# Changing a nanobody against a Sel1 repeat protein

Our target was a Sel1 repeat family protein from Alphaproteobacteria, or possibly one domain of it: MGERIDTFVNDCQTKAEKGVAESQYDRGLLYSIGKGVPRDYVAAHKWFNLAAMCGMPEARDLRAELAGQMTKEDVAEAVRQARAWLATDLVCPVESGPSPELGLAHF

Our starting binder was this nanobody, numbered sequentially along the chain: QVQLQESGGGLVQAGGSLRLSCAASGTTGSILEMGWYRQAPGKERELVASILRWGDTDYADSVKGRFTISRDNAKNTVYLQMNSLKPEDTAVYYCAVRLPRFSTPSGEPDYWGQGTQVTVSS

A model of the two together, with the target as the first chain:
Amino acid sequence: MGERIDTFVNDCQTKAEKGVAESQYDRGLLYSIGKGVPRDYVAAHKWFNLAAMCGMPEARDLRAELAGQMTKEDVAEAVRQARAWLATDLVCPVESGPSPELGLAHF
Amino acid sequence: QVQLQESGGGLVQAGGSLRLSCAASGTTGSILEMGWYRQAPGKERELVASILRWGDTDYADSVKGRFTISRDNAKNTVYLQMNSLKPEDTAVYYCAVRLPRFSTPSGEPDYWGQGTQVTVSS
Repeated sequence: MGERIDTFVNDCQTKAEKGVAESQYDRGLLYSIGKGVPRDYVAAHKWFNLAAMCGMPEARDLRAELAGQMTKEDVAEAVRQARAWLATDLVCPVESGPSPELGLAHF
Repeated sequence: QVQLQESGGGLVQAGGSLRLSCAASGTTGSILEMGWYRQAPGKERELVASILRWGDTDYADSVKGRFTISRDNAKNTVYLQMNSLKPEDTAVYYCAVRLPRFSTPSGEPDYWGQGTQVTVSS
């Protein structure tokens, strides 16, 4: 049964939508391998992009590697989805250290 | 470069317990999966147990119910608690890790430790 992973996936989704960078990174990983969710490279690229901006810079390397497995059209869609997410005026609110300036969350 | 250091191996009587530890160093990123493999003389190396960063585990049938894998993500350390040990558990035990990567076949470890001997006597 996948009930334990389903609970984790739901928690991860909730935290990722609130800007928690580690949860955004984990959501990217889950989508990239199809664990607990159907594999979706567009979603994975989007969430790695957001994670890198919100304090997980290693997500940048995974995003680039993943893009090499995607069409240009799918990469463009993932970028549009990341921008749409940021247009909701969400920033990385849970990071209390040297967070990106609010302007760094813009594209 | 990831470096793996195993500890906790040794000689133990059948029915006894051991706890293996493996600390990973030298990584700048997250480790997707950590695990233990073993190789007895004349045998191929086999998976004993593995654990993903989110806690999902996988065990060889021969060790289910006797061995427990766990990990401490803050320390990049994986543990194997081995209870009810049997002489057939005698082997060199290897720590292994897999990094998040998309350009290589999935499932194979990226880095291996040097191994620690576990010997279970009658």

Every structure and every shift in binding here was a computational prediction, unconfirmed by measurement.

## 1. F102D+S103N

We began in the binder's CDR3. F102 nestled among the target's S32, F48, L62, E65 and L66, while S103 hydrogen-bonded to E65.

All told, the F102D+S103N variant was predicted to bind far more weakly, so the starting design remained the incumbent. No reliable complex emerged. Putting a carboxylate among leucines and beside a glutamate was probably costly, though S103N could have contributed.

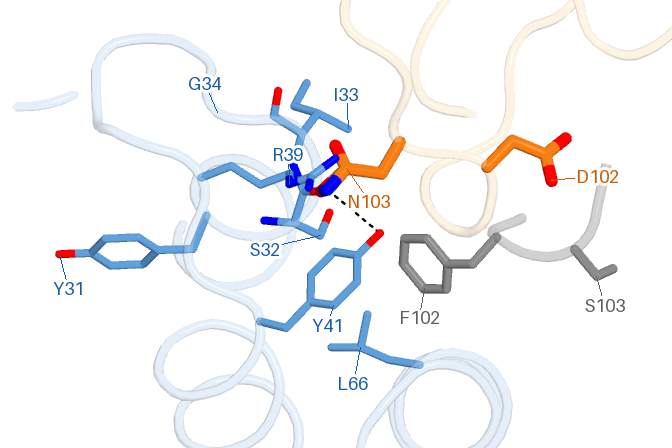
F102D+S103N near target S32, Y41 and L66, with old side chains gray, new ones orange and target residues blue. Dashes in these pictures mark polar contacts in a single prediction; the text follows the consensus of the predictions, so the two can differ.

## 2. G29S+S103D

The binder's G29, in CDR1, only grazed target E58. S103 again started from its hydrogen bond to E65.

With G29S+S103D on the binder, predicted affinity rose, and this candidate became the incumbent. Binder S29 found no lasting partner, but its neighbor S30 gained a hydrogen bond to target Y25. D103 sat near the like-charged E65, which hardly explained a gain. Perhaps serine, being less flexible than glycine, steadied CDR1, but neither change was tested alone.

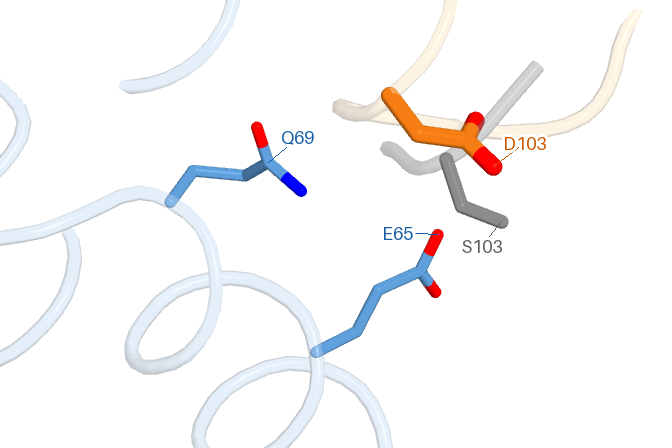
S103D beside target E65 and Q69.

## 3. T28R+S30Y+D56S

In CDR1, T28 brushed target E58, and S30 lay against target Y25 and hydrogen-bonded to it. In CDR2, D56 rested on target I5.

The predicted verdict on T28R+S30Y+D56S was a large setback, and we kept the incumbent. The binder could not be placed with confidence. Two bulky side chains may have crowded CDR1, although we could not separate that from the loss of D56.

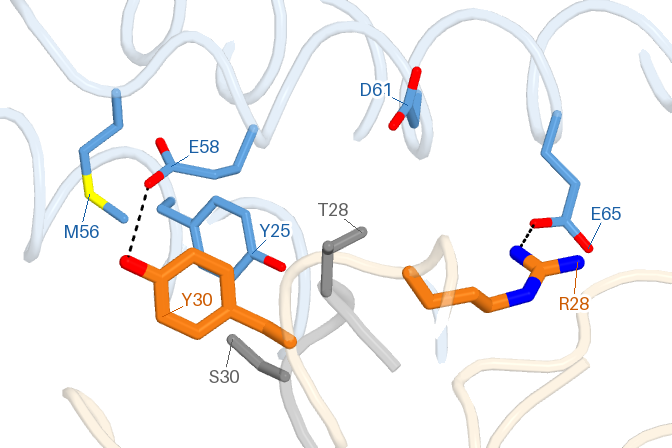
T28R and S30Y near target Y25, E58 and E65.

## 4. S30R

This candidate changed only the binder's S30, the small hydrogen-bonding partner of target Y25.

S30R was expected to lower affinity, so it was set aside. Its position on the target was uncertain. In this version of the binder, arginine may have given up the serine's bond without settling on a replacement.

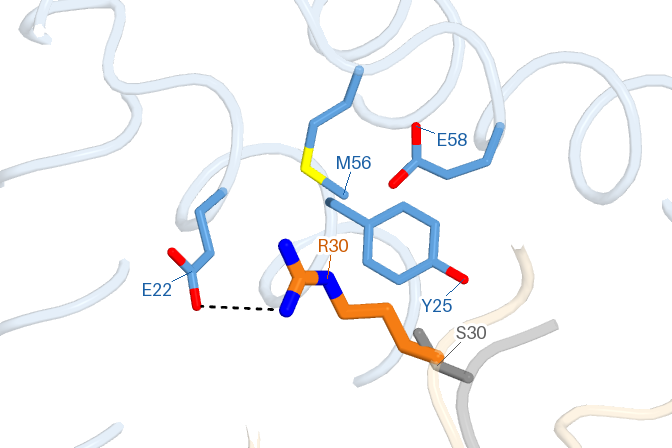
S30R near target E22, Y25 and E58.

## 5. S29D+D56S+F102Y

Here all three loops changed. The binder's S29 had no regular partner, D56 leaned on target I5, and F102 occupied the pocket around target F48, L62 and L66.

Taken together, S29D+D56S+F102Y gave much weaker predicted binding and was dropped. The modelled complex was too uncertain to read. Tyrosine kept the ring but added a hydroxyl, which may have been awkward to bury; either of the other changes could also have been responsible.

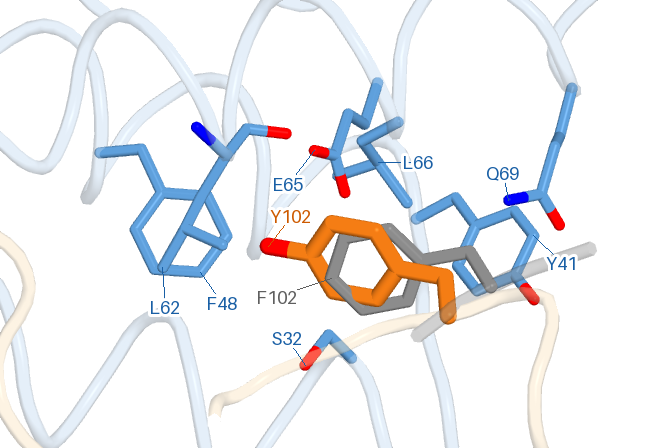
F102Y among target Y41, F48, L62 and L66.

## 6. L32R+L52R+F102L

The binder's L32, in CDR1, lay against target I33. L52, in CDR2, just reached target K35, and F102 sat in its pocket.

For L32R+L52R+F102L, computed affinity fell far below the incumbent's, and none of the changes stayed. With no dependable binding mode, we had three suspects: a charge beside hydrophobic I33, a positive charge near K35, and a smaller side chain in the pocket.

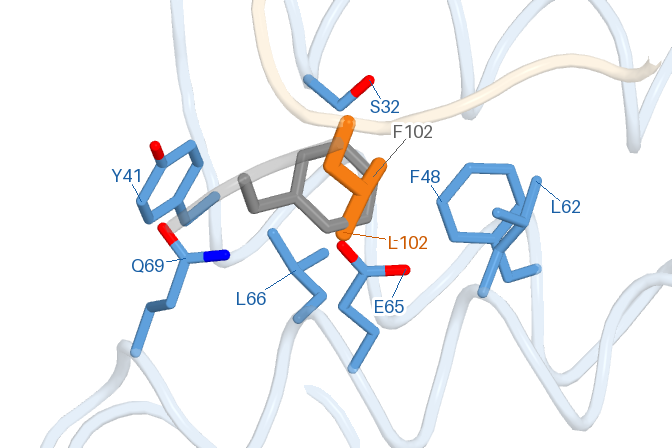
F102L among target S32, F48, L62 and L66.

## 7. D56G+R101S

The binder's D56 contacted target I5, while R101, in CDR3, made only glancing contact with target E65.

In sum, D56G+R101S was a major predicted setback, and the incumbent stood. No convincing docking was found, and such modest contacts did not explain so large a loss. Glycine may have loosened CDR2, or the arginine may have offered longer-range attraction to the acidic patch around E65.

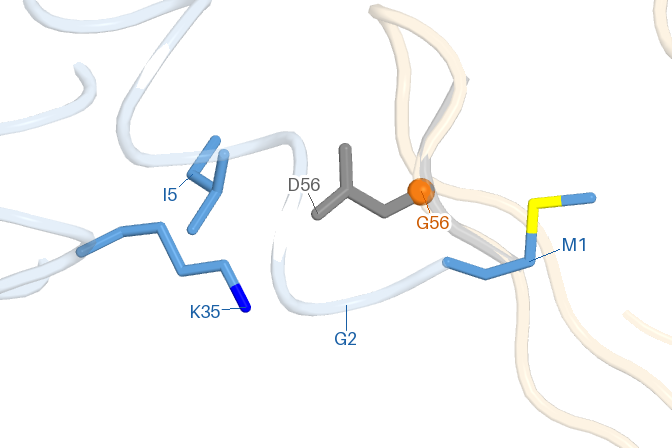
D56G near target I5 and K35, with the variant laid onto the earlier design's pose.

## 8. S30N+R53K+D56M

The binder's S30 hydrogen-bonded to target Y25. In CDR2, R53 formed a salt bridge with target D26, and D56 touched I5.

S30N+R53K+D56M was expected to leave affinity about intact, so the incumbent stayed. Each replacement took over an old job: N30 bonded to Y25, K53 paired with D26, and the binder's M56 lay against I5. Preserving those interactions probably explained the tie.

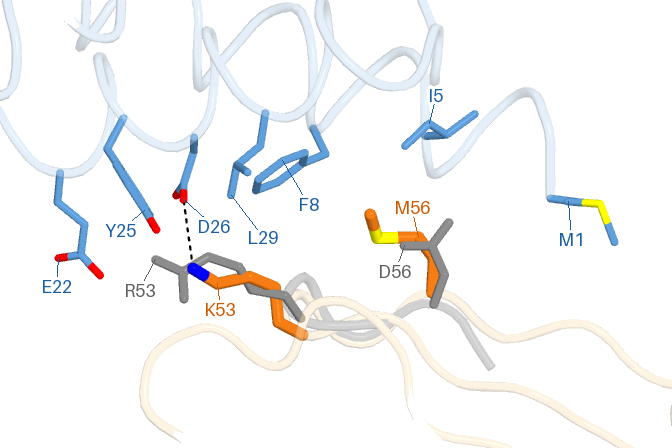
R53K and D56M near target I5, Y25 and D26.

## 9. R53K+F102R

This candidate changed the binder's R53, the partner of target D26, along with F102 in the largely hydrophobic pocket.

Overall, the R53K+F102R variant was modelled as a far weaker binder, and we left it behind. It had no trustworthy placement. Since K53 had been tolerated in candidate 8, suspicion fell on F102R, which asked a charged group to replace a ring among nonpolar residues.

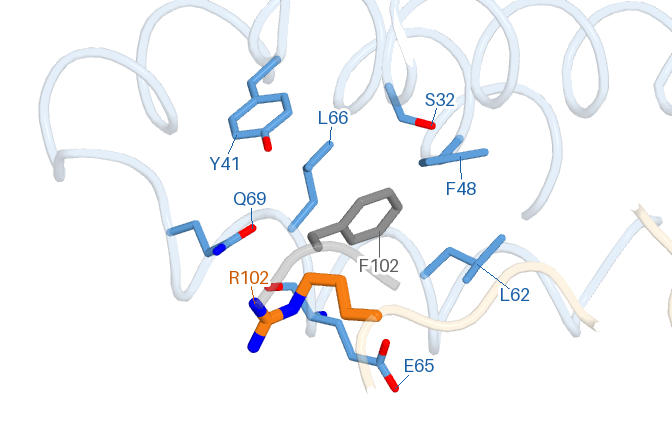
F102R among target F48, L62, E65 and L66.

## 10. T28H+F102L

The binder's T28 skimmed target E58, whereas F102 lay closely against target F48, L62 and L66.

With T28H+F102L, predicted affinity dropped steeply, leaving the incumbent in place. The complex again could not be resolved. Leucine was hydrophobic, but it may have lacked the reach and flat surface of phenylalanine. An effect of the histidine remained possible.

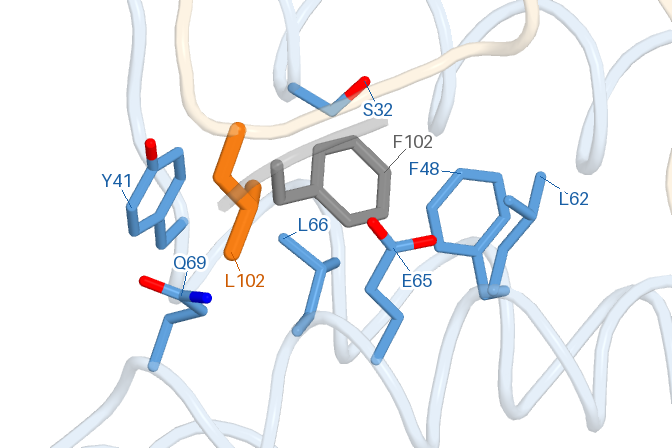
F102L near target Y41, F48 and L62.

## 11. P100N

The binder's P100, in CDR3, sat against two target leucines, L29 and L62.

Our summary for P100N was a predicted setback, and proline stayed. The variant yielded no clear arrangement on the target. This single change implicated the position directly: proline probably supplied both a nonpolar surface and a rigid backbone leading toward F102, and asparagine offered neither.

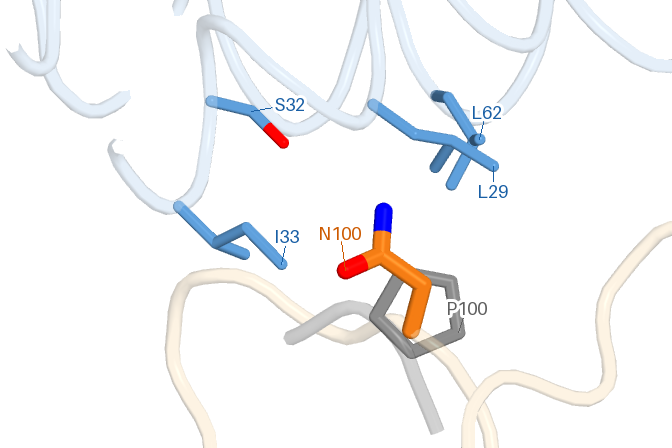
P100N near target L29, I33 and L62.

## 12. D56L+F102L

Two binder residues became leucine: D56, beside target I5, and F102, against target L62 and L66.

D56L+F102L was expected to lower affinity sharply and was discarded. Its docking was unreliable. F102L had now accompanied a large predicted loss with three different sets of partners, making it the likeliest cause, although it was never isolated.

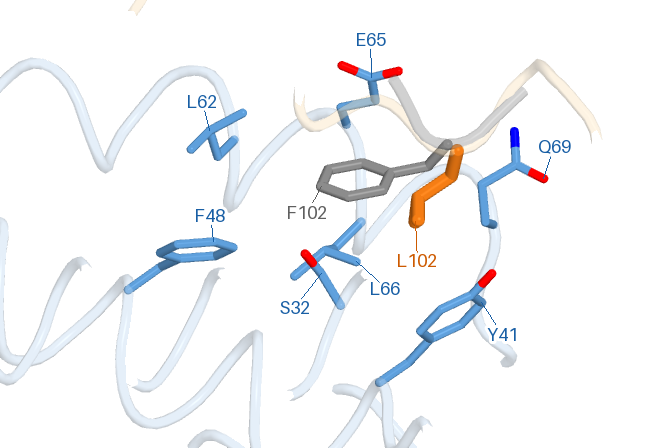
F102L near target F48, L62 and L66.

## 13. L52D

We returned to CDR2, where the binder's L52 made only fleeting contact with target K35.

All told, the L52D variant was predicted to bind more strongly, and it became the incumbent. D52 formed a salt bridge with K35. Binder W54 also came against that lysine, and binder L32 and R53 both reached target L29, while F102 lost touch with F48. Giving the lysine an opposite charge apparently helped seat the neighboring residues too.

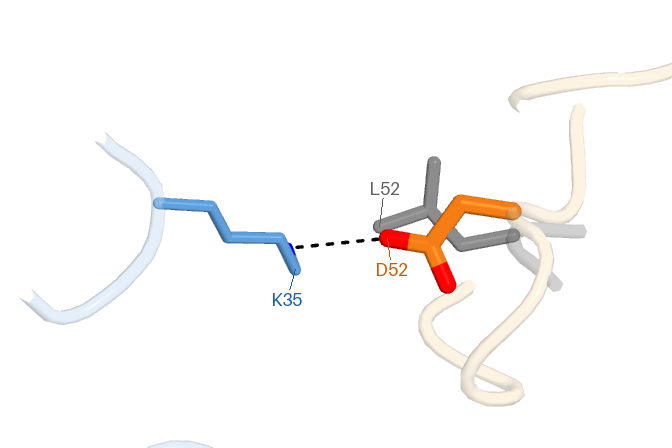
L52D beside target K35.

## 14. S30R+D58N+G107D

By now the binder's S30 only brushed target Y25. Neither D58 in CDR2 nor G107 in CDR3 had a consistent target contact.

With S30R+D58N+G107D, computed affinity increased, and all three changes entered the incumbent. R30 stretched along target L62 and formed a salt bridge with E65, while the backbone of binder S29 hydrogen-bonded to Y25. N58 and D107 made no steady contacts.

Why had S30R fared differently in candidate 4? Perhaps, after L52D, the serine had little left to lose and arginine was better placed to reach E65. The two accompanying changes could also have mattered, so the salt bridge could not take sole credit.

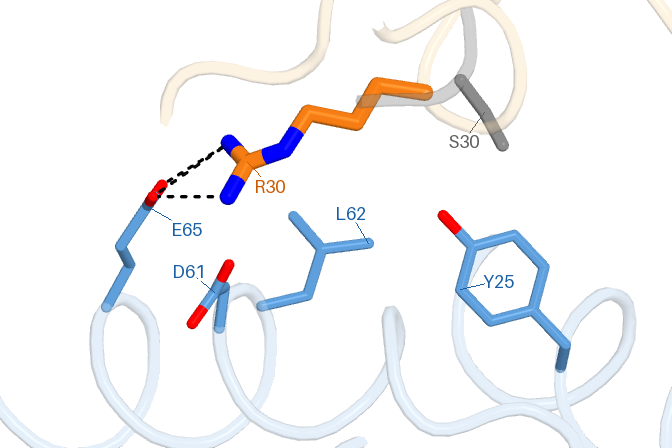
S30R near target Y25, L62 and E65.

## 15. R30L+W54Y+G55W

The binder's R30 engaged target L62 and E65. In CDR2, W54 was surrounded by target I5, F8, L29, L30, I33 and K35, with its backbone bonded to R4. Binder G55 lightly touched R4.

The prediction for R30L+W54Y+G55W came out as a setback, so we retained the incumbent. Binder L30 lay against target Y25 and M56, with no salt bridge to E65. Y54 kept the hydrophobic neighbors and hydrogen-bonded to D26, but lost the bond to R4. W55 covered R4 and F8.

Elsewhere, binder R53 gained a salt bridge to target E22 and F102 regained F48, but binder S29 lost its bond to Y25 and L32 left I33. The new contacts apparently did not repay those surrendered, though no single change could be blamed.

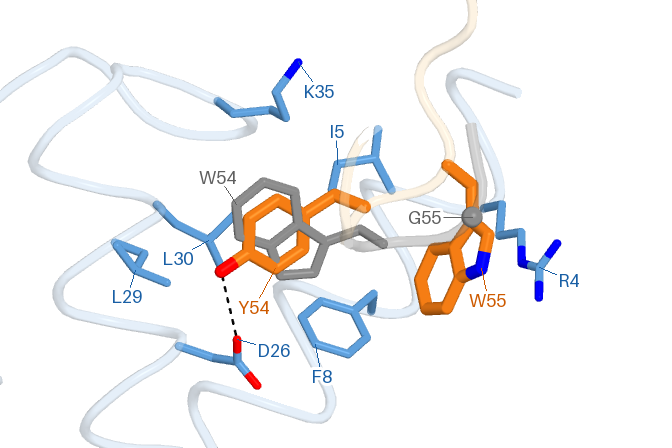
W54Y and G55W near target R4, F8 and D26.

## 16. D52E

This change lengthened the binder's D52, the salt-bridge partner of target K35, by one methylene group.

D52E was expected to leave affinity essentially unchanged, and aspartate stayed. E52 still paired with K35, although binder W54 lost its backbone bond to R4 and D56 lost its own salt bridge to K35. The negative charge seemed to matter more than the exact length.

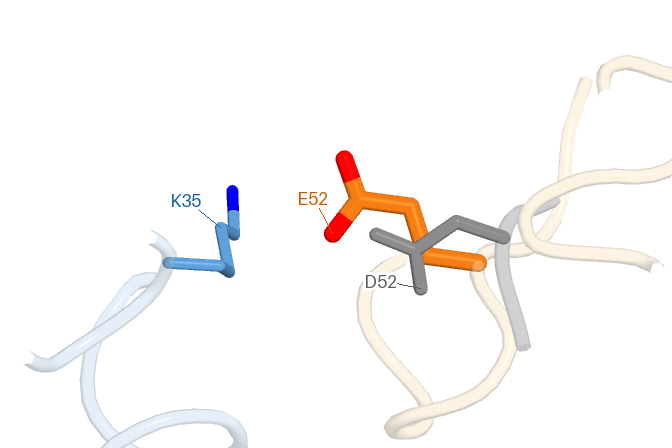
D52E beside target K35.

## What the predictions favored

The best design was candidate 14, carrying G29S, S30R, L52D, D58N, S103D and G107D. It had a confidently modelled interface and was predicted to bind far better than the start.

Its sequence was: QVQLQESGGGLVQAGGSLRLSCAASGTTSRILEMGWYRQAPGKERELVASIDRWGDTNYADSVKGRFTISRDNAKNTVYLQMNSLKPEDTAVYYCAVRLPRFDTPSDEPDYWGQGTQVTVSS

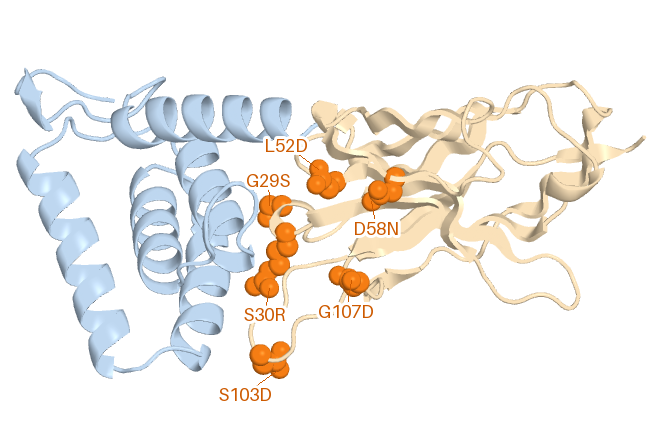
The whole final complex, with the target pale blue, the binder pale orange and side chains differing from the start shown as orange spheres.

The predictions favored two aromatic anchors on this mostly helical surface. Binder W54 covered the target's hydrophobic patch around I5, F8, L29, L30 and I33, and binder F102 sat among target S32, L62 and L66. Every candidate replacing F102 fared far worse, though always with other changes present. Proline was preferred to asparagine at binder position 100, and binder L32 added nonpolar contact with target L29 and I33.

Around those anchors, the models favored complementary charges. The clearest case was an acid at binder position 52, either aspartate or glutamate, facing target K35. Arginine or lysine at binder position 53 paired with target D26. In the best design, binder D56 paired with target R4 and K35, and binder R30 reached target E65, a role that seemed to depend on the rest of the sequence.

The predictions argued against disturbing F102 or P100, putting charge into the hydrophobic patches, and trading established salt bridges and backbone hydrogen bonds for extra bulk.